An aspartate, acidic and next door to a greasy leucine, marks the site considered here on IbaG, an acid stress protein from Gammaproteobacteria. The binder is a nanobody. All structures and binding effects below are computed predictions, not measurements.

Target sequence: MLGFASPCSSQLRTIPRLSNAVVSVNGMGMQVELIEQRLLEHFPSSDVKVNGDGSHFDVRVVSAAFLDLRAVKRQQLVYAAVNDWIKDGSLHAINIKALTPDEAQP

Starting binder: QVQLVESGGGLVQAGGSLRLSCAASGSSLDSYVTGWYRQAPGKQRELVAAISSRGRTLYADSVKGRFTISRDNAKNTVYLQMNSLKPGDTAVYYCNLARYSDYTALFYWGQGTQVTVSS

Folding the sequences together gives this model.
């Protein structure tokens, strides 16, 4: 992904900067796009979907790299990726689904 | 510094078989999830198959029953056996190593090997 695609092509150039630093950070609350960007940085080669209303967020991270990790460890990794926002109050509540591709099948 | 070298690609007729290899150096494969991804012209890179450090496997629906991923820890190499190849399998195939931890994500890509399936 990082070396070849920019297929989160909606939000990636030199990936980690655009959406969070310039447009939304100074005067707006926590946003879906900021959480998505952060999680893609922490979990390369993952599929990330975030939904939320600015206060409560549902996060879905799908990656083959979760294969040997139990669900509690996966959740801990996702929490750690956004822990700074949890500690400063920017992110109030987050519900996490961290899945392998097989688990993400309907 | 981890390096991945793919080999085994080439031109093959539909219905044929190829075996791809990804040899790793600089780190042992047994601590990573190792995967094969492919990218056809004009398309996004997609996961084809993965094998975990504990030997669990998964496959894209489009290749189940035709492709098999395996690993030889003694040779530090992961393989993709591709049988019953179709023109739609034509792509550059990339090897990937990935491991997540609390403070870093480790991931590495090979340079890719071309697979072309002619009708």
């Amino acid at each position: 992904m990082l070396g070849f695609a920019s297929p989160c092509s909606s939000q990636l150039r030199t990936i980690p900067r655009l959406s969070n630093a310039v447009v939304s950070v100074n005067g707006m609350g926590m946003q879906v796009e900021l959480i998505e960007q952060r999680l893609l940085e922490h979990f390369p080669s993952s599929d990330v979907k975030v939904n939320g209303d600015g206060s409560h967020f549902d996060v879905r991270v799908v990656s083959a790299a979760f294969l040997d990790l139990r669900a509690v460890k996966r959740q801990q990794l996702v929490y750690a990726a956004v822990n700074d926002w949890i500690k400063d109050g920017s992110l109030h509540a987050i519900n996490i689904k961290a899945l392998t591709p097989d688990e993400a099948q309907p | 510094q981890v390096q991945l070298v793919e080999s085994g690609g080439g031109l093959v007729q539909a219905g044929g078989s190829l075996r791809l290899s990804c040899a790793a150096s600089g780190s042992s494969l047994d601590s990573y999830v190792t995967g094969w991804y492919r990218q056809a012209p004009g398309k996004q890179r997609e996961l084809v198959a993965a094998i975990s450090s504990r030997g669990r496997t998964l496959y894209a629906d489009s290749v189940k029953g035709r492709f098999t991923i395996s690993r030889d820890n003694a040779k530090n190499t992961v393989y993709l056996q591709m049988n019953s190849l179709k023109p739609g399998d034509t792509a550059v195939y990339y090897c990937n190593l990935a491991r997540y931890s609390d403070y870093t994500a480790l991931f590495y890509w090979g340079q890719g090997t071309q697979v072309t399936v002619s009708s």

Numbering runs sequentially along each chain, not by an antibody scheme. Replaced residues always belong to the binder, and the residues they touch belong to the target. Each variant is built on, and compared with, the best design so far.

Problem. Framework-flanking Leu58, in CDR2, rests on target Leu67, Pro101 and Asp102, and CDR3's Phe107 on Pro44. Would Leu58 to Asp with Phe107 to Met tighten or loosen the grip?

Solution. Loosen it, by prediction, and the starting design stays. No reliable pose emerges. An aspartate may suit neither the greasy patch nor the target's acid, though either replacement could be responsible.

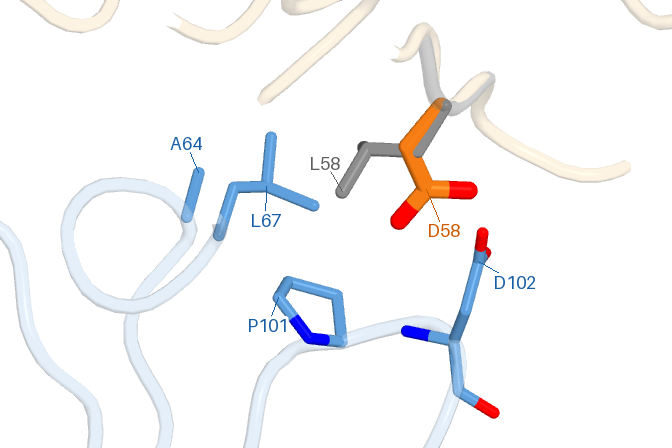
Leu58 to Asp, laid onto the earlier pose near target Leu67, Pro101 and Asp102, with the old side chain gray, the new one orange and target residues blue. Dashes in these pictures mark polar contacts in a single prediction; the text follows the consensus of the predictions, so the two can differ.

Problem. Thr34 has no steady contact, while CDR3's Tyr100 lies against Phe43, Ser63, Ala65, Phe66 and Leu77 and hydrogen-bonds to Ser63. Does Thr34 to Val with Tyr100 to Ile strengthen binding?

Solution. No, predicted binding weakens, and the pose is uncertain. Losing the ring and its hydroxyl is the likelier cause.

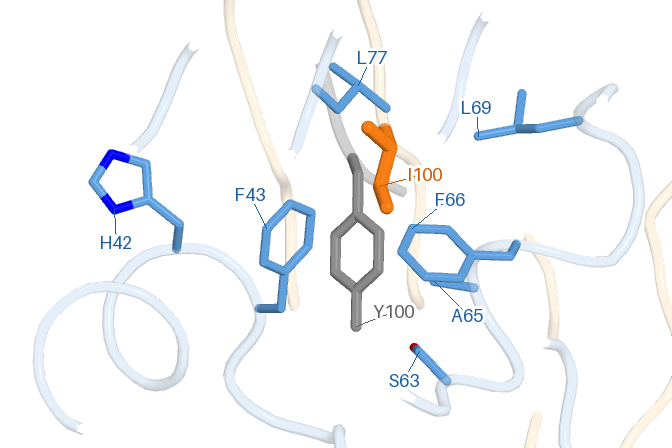
Tyr100 to Ile, with target Phe43, Ser63, Ala65 and Phe66.

Problem. In CDR2, Ala50 grazes Ala64 and Leu67, and Ser52 touches Leu67 and hydrogen-bonds to Asp68. Is Ala50 to Met with Ser52 to Arg a neutral change?

Solution. No, it is predicted to be detrimental. The model finds no convincing placement, perhaps because two long side chains crowd Leu67.

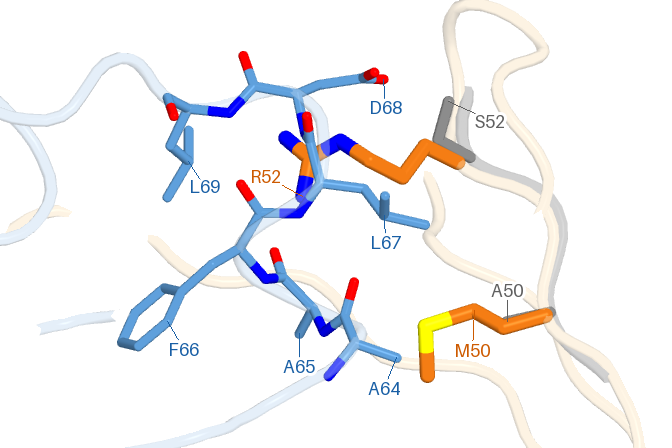
Ser52 to Arg and Ala50 to Met, laid onto the earlier pose near target Leu67 and Asp68.

Problem. Would Phe107 to Tyr, on the ring that meets target Pro44, hurt how the binder sticks?

Solution. No, it is predicted to help greatly, and this becomes the best design so far. Tyrosine keeps the packing and adds a hydrogen bond to Pro44's backbone, which probably explains the gain.

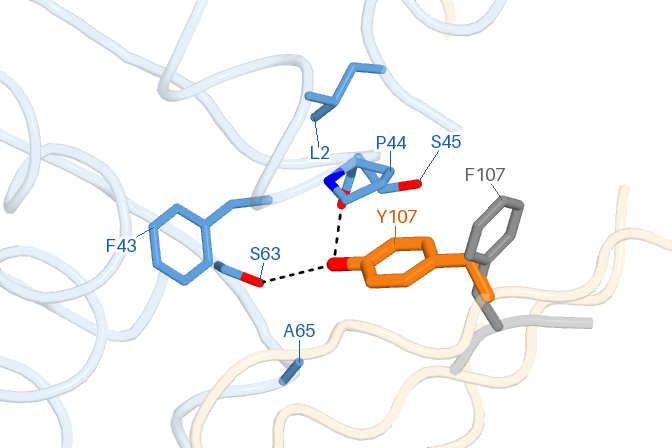
Phe107 to Tyr, with target Phe43, Pro44 and Ser45.

Problem. Ser52 and Arg56 both bond to target Asp68, and Arg56 also to Leu67's backbone. Tyr103 touches Ala80, and Tyr107 holds Pro44. Would Ser52 to Phe, Arg56 to Leu, Tyr103 to Arg and Tyr107 to Glu tighten or loosen the grip?

Solution. Loosen it sharply, the prediction says, leaving no trustworthy pose. Several polar links and two rings go at once, so the blame cannot be divided.

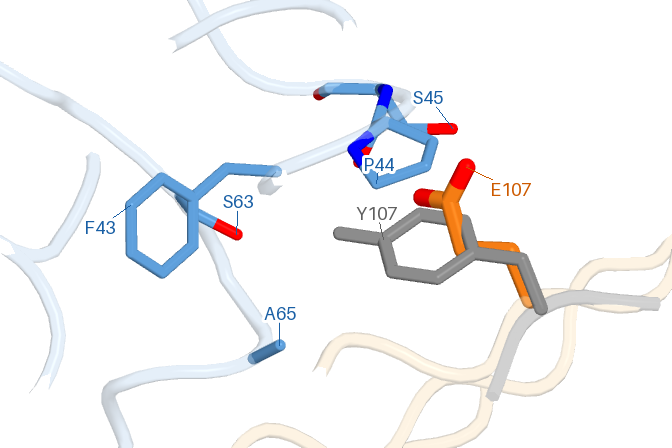
Tyr107 to Glu, laid onto the earlier pose near target Phe43, Pro44 and Ser45.

Problem. Tyr100 now also reaches target Leu69, while Ala105 brushes His42 and Pro44. Does Tyr100 to His with Ala105 to Tyr strengthen binding?

Solution. No, modelled binding gets weaker. His100 touches Leu69, Lys73 and Leu77 but lacks the Ser63 bond, and Tyr105 covers Phe43, Pro44 and Ala65. The new ring apparently cannot make up for the old one.

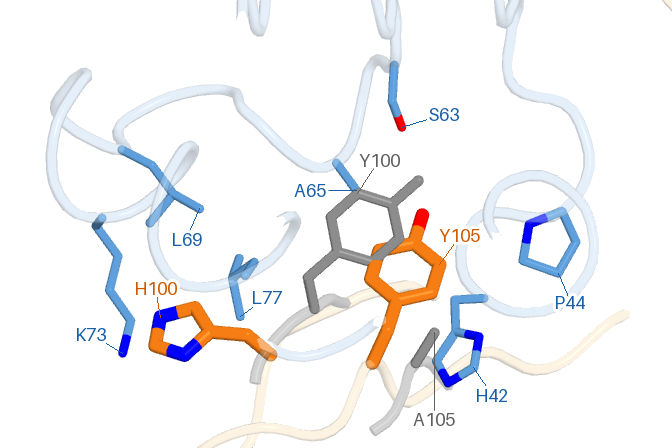
Tyr100 to His and Ala105 to Tyr, with target Pro44, Ser63, Ala65 and Leu77.

Problem. Is Tyr100 to Ile alone, at that same cluster around target Phe43 and Ser63, neutral?

Solution. No, it is computed to be detrimental. Isoleucine keeps most of the packing but loses Ser63, the pose shifts, and binder Ser53 drops its backbone bond to Asp68. Greasiness alone seems insufficient.

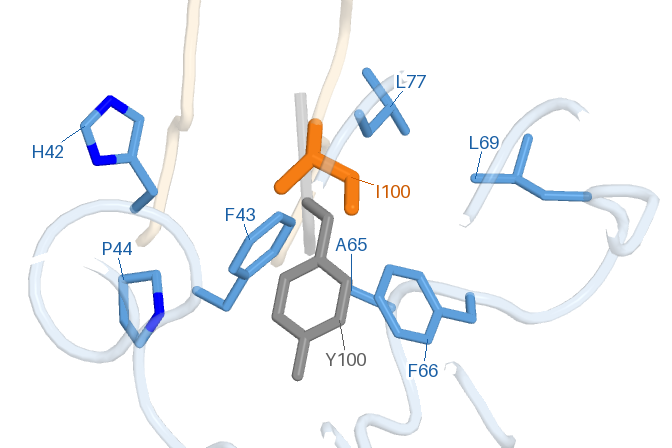
Tyr100 to Ile, with target Phe43, Ala65, Phe66 and Leu77.

Problem. CDR1's Val33 sits against Ala64, Ala65 and Leu67. Would Val33 to Gly hurt?

Solution. Yes, it is predicted to hurt badly, and no dependable pose remains. Glycine presumably leaves this nonpolar patch uncovered and may make the loop floppier.

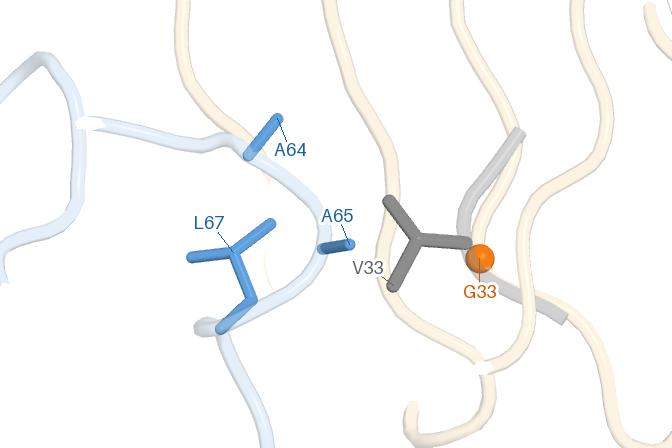
Val33 to Gly, laid onto the earlier pose near target Ala64, Ala65 and Leu67.

Problem. Val33 and, lightly, Ala50 meet target Leu67, Ser53 hydrogen-bonds to Asp68, and Tyr100 to Ser63. Would Val33 to His, Ala50 to Ile, Ser53 to Lys and Tyr100 to Phe tighten or loosen the grip?

Solution. Loosen it greatly, in the model, with no settled pose. Added bulk and lost hydroxyls are both plausible causes.

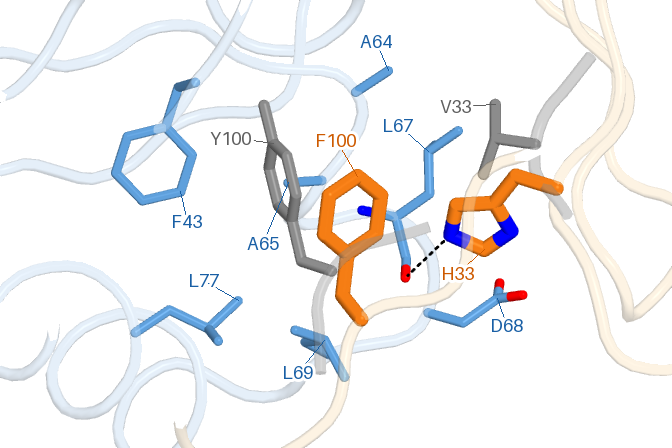
Tyr100 to Phe and Val33 to His, with target Phe43, Ala65 and Leu67.

Problem. Arg56 forms a salt bridge with Asp68 and bonds to Leu67's backbone. Ser101 grazes Leu77, binder Asp102 pairs with Lys73, and Thr104 has no steady partner. Does Arg56 to Lys with Ser101 to Gly, Asp102 to Glu and Thr104 to Leu strengthen binding?

Solution. Yes, predicted binding strengthens, and all four are carried forward. In a shifted pose, Lys56 rests on Leu67 and Glu102 on Leu77, while Gly101 and Leu104 touch little. Both salt bridges go, as do the bonds from binder Ser52 and Arg54 to Asp68, but Val33 gains Asp68 and Tyr100 gains Pro44. Better seating may outweigh those losses, though no single replacement can be credited.

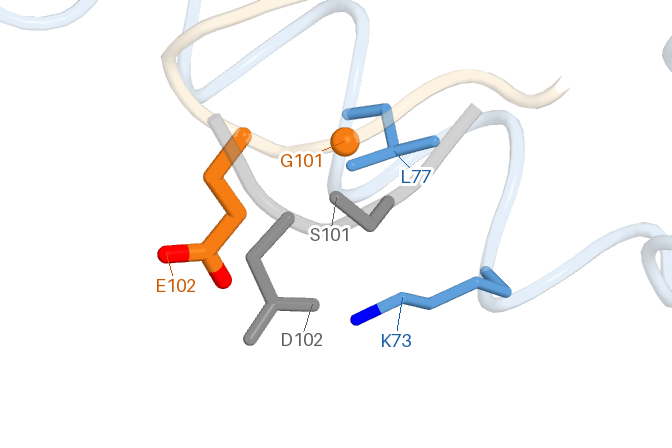
Asp102 to Glu and Ser101 to Gly near target Lys73 and Leu77, with the old binder laid onto the new pose.

Problem. Glu102 leans on target Leu77, and Tyr103 now has no steady contact. Is Glu102 to Leu with Tyr103 to Phe neutral?

Solution. Yes, about neutral by prediction, so the best design so far stands. Leu102 also meets Leu77 and Phe103 stays free, suggesting that the charge matters little in this pose.

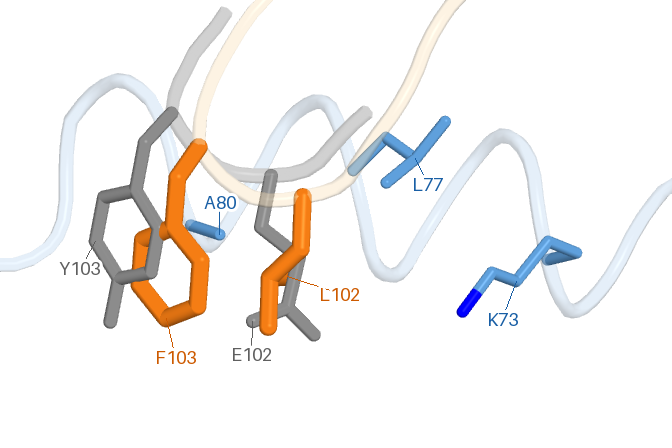
Glu102 to Leu and Tyr103 to Phe, with target Lys73, Leu77 and Ala80.

Problem. Leu29 and Leu104 lack steady partners, while Ala105 and Tyr107 lie on target Pro44. Would Leu29 to Ser, Leu104 to Thr, Ala105 to Pro and Tyr107 to Asp hurt?

Solution. Yes, they are predicted to hurt. Pro105 meets Phe43, Asp107 still touches Pro44, and the pose shifts, with binder Ser52 and Arg54 taking over Asp68 from Val33 and Ser53. Aspartate may cover proline less well than a ring, but it is not tested alone.

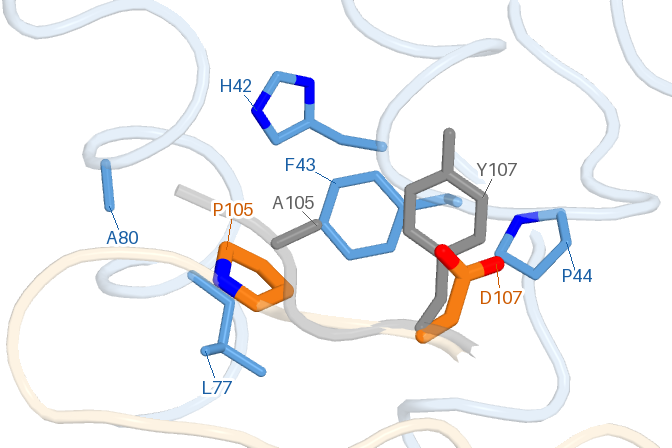
Tyr107 to Asp and Ala105 to Pro near target Phe43 and Pro44, with the old binder laid onto the new pose.

Problem. Val33 touches Ala65, Leu67 and Asp68, and Lys56 touches Leu67. Ala98 skims Ala65, and Gly101 skims Leu77. Would Val33 to Ala, Lys56 to Trp, Ala98 to Ile and Gly101 to Met tighten or loosen the grip?

Solution. Loosen it, as computed. Ala33 keeps only a backbone bond to Asp68, Trp56 finds no partner, Ile98 presses on Ala65, and Met101 makes only glancing contact. The pose shifts and binder Tyr100 leaves Phe43 and Pro44, which may account for the decline.

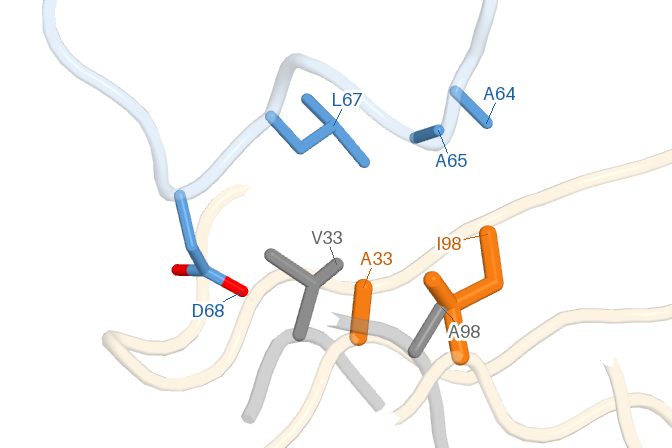
Val33 to Ala and Ala98 to Ile, with target Ala65, Leu67 and Asp68.

Problem. Tyr100 now spans Phe43, Pro44, Ser63, Ala65 and Phe66, hydrogen-bonding to Ser63 and Pro44's backbone. Does Tyr100 to Ile strengthen binding in this setting?

Solution. No, predicted binding gets far weaker. The pose shifts and isoleucine reaches only Leu69. The cost exceeds the earlier one, probably because this pose leans harder on the tyrosine.

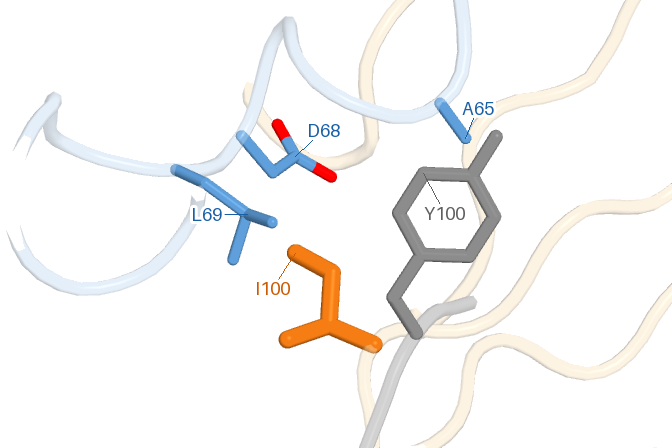
Tyr100 to Ile near target Ala65, Asp68 and Leu69, with the old binder laid onto the new pose.

Problem. Ser52 now simply rests against target Leu67. Is Ser52 to Thr neutral?

Solution. No, it is predicted to be very detrimental, with no credible pose. Threonine adds only a methyl group, so space here may be tight, as the arginine and phenylalanine variants also suggest.

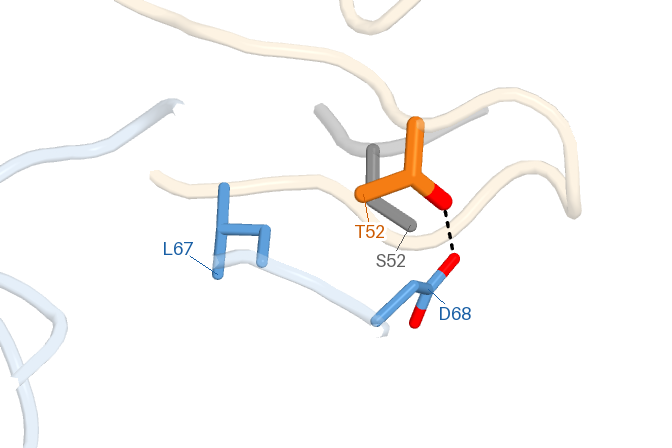
Ser52 to Thr, with target Leu67 and Asp68.

Problem. Val33 covers target Ala65, Leu67 and Asp68, Ala98 skims Ala65, Tyr100 bridges Pro44 and Ser63, and Tyr108 has no steady contact. Would Val33 to Ser, Ala98 to Pro, Tyr100 to Pro and Tyr108 to Phe hurt?

Solution. Yes, severely, by prediction, and the binder cannot be placed with confidence. Two positions already sensitive to single replacements change together, and the prolines may distort CDR3.

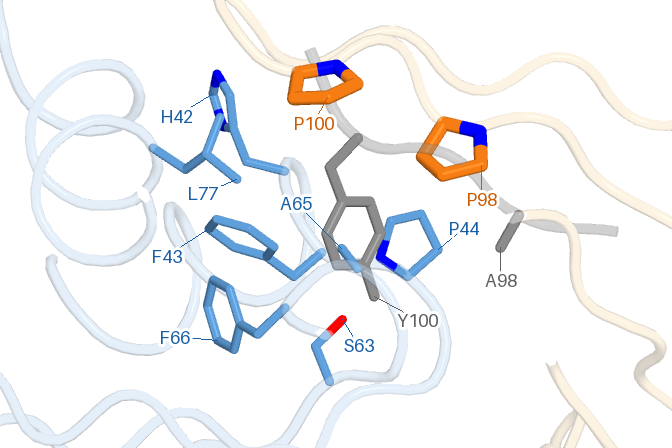
Tyr100 to Pro and Ala98 to Pro, with target Phe43, Pro44, Ser63 and Ala65.

Problem. Neither CDR1's Ser31 nor CDR3's Tyr108 touches the target steadily. Would Ser31 to Ile with Tyr108 to Leu tighten or loosen the grip?

Solution. Tighten it, the model predicts, and both are kept. Ile31 stays free, but Leu108 settles on Ser10, Gln11 and Leu12. Binder Gln1 and Val2 join that stretch, and Asn96 hydrogen-bonds to Ser45. The wider interface probably helps, though the two replacements are not separated.

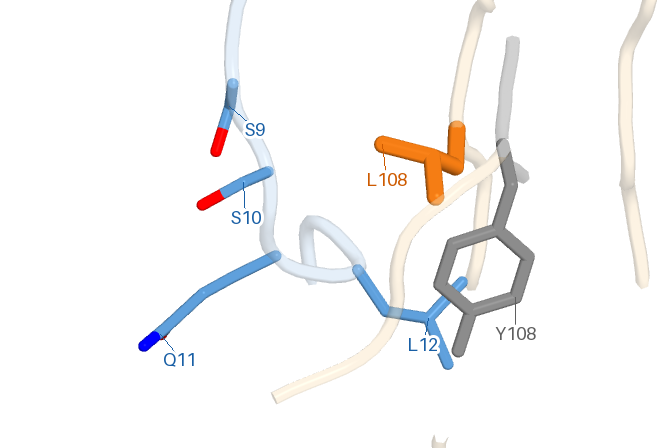
Tyr108 to Leu, with target Ser10, Gln11 and Leu12.

This variant is the best overall, predicted to bind far better than the start, with a confidently modelled interface. It carries Ser31 to Ile, Arg56 to Lys, Ser101 to Gly, Asp102 to Glu, Thr104 to Leu, Phe107 to Tyr and Tyr108 to Leu.

Final binder: QVQLVESGGGLVQAGGSLRLSCAASGSSLDIYVTGWYRQAPGKQRELVAAISSRGKTLYADSVKGRFTISRDNAKNTVYLQMNSLKPGDTAVYYCNLARYGEYLALYLWGQGTQVTVSS

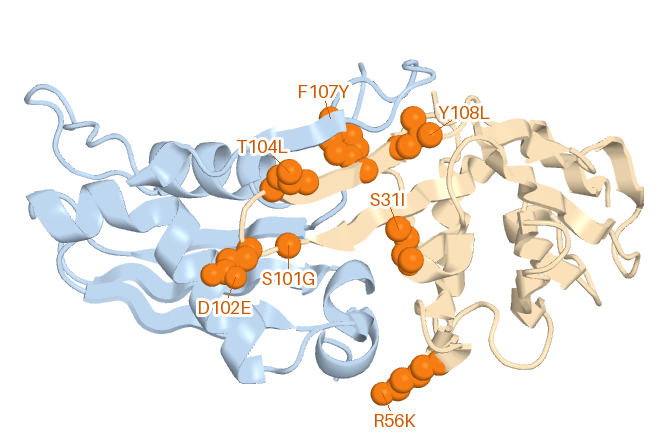
The whole final complex, with the target pale blue, the binder pale orange and side chains that differ from the start as orange spheres.

The predictions favor a binder with tyrosine at 100, packing among target Phe43, Pro44, Ala65 and Phe66 and hydrogen-bonding to Ser63, and another at 107 against Pro44. Around target Leu67 and Asp68, they favor a compact nonpolar Val33 and a small Ser52, with Ser53 supplying hydrogen bonds and Leu58 nonpolar cover. In the final model, CDR3 also forms backbone bonds with target Arg13, Ile15 and Arg17, and Leu108 lies beside Leu12. Salt bridges look negotiable, although Glu102 pairs with target Lys73 in that model. The predictions argue against removing the tyrosine at 100, shrinking 33 or enlarging 52 and, less surely because other replacements came along, against acids at 58 or 107.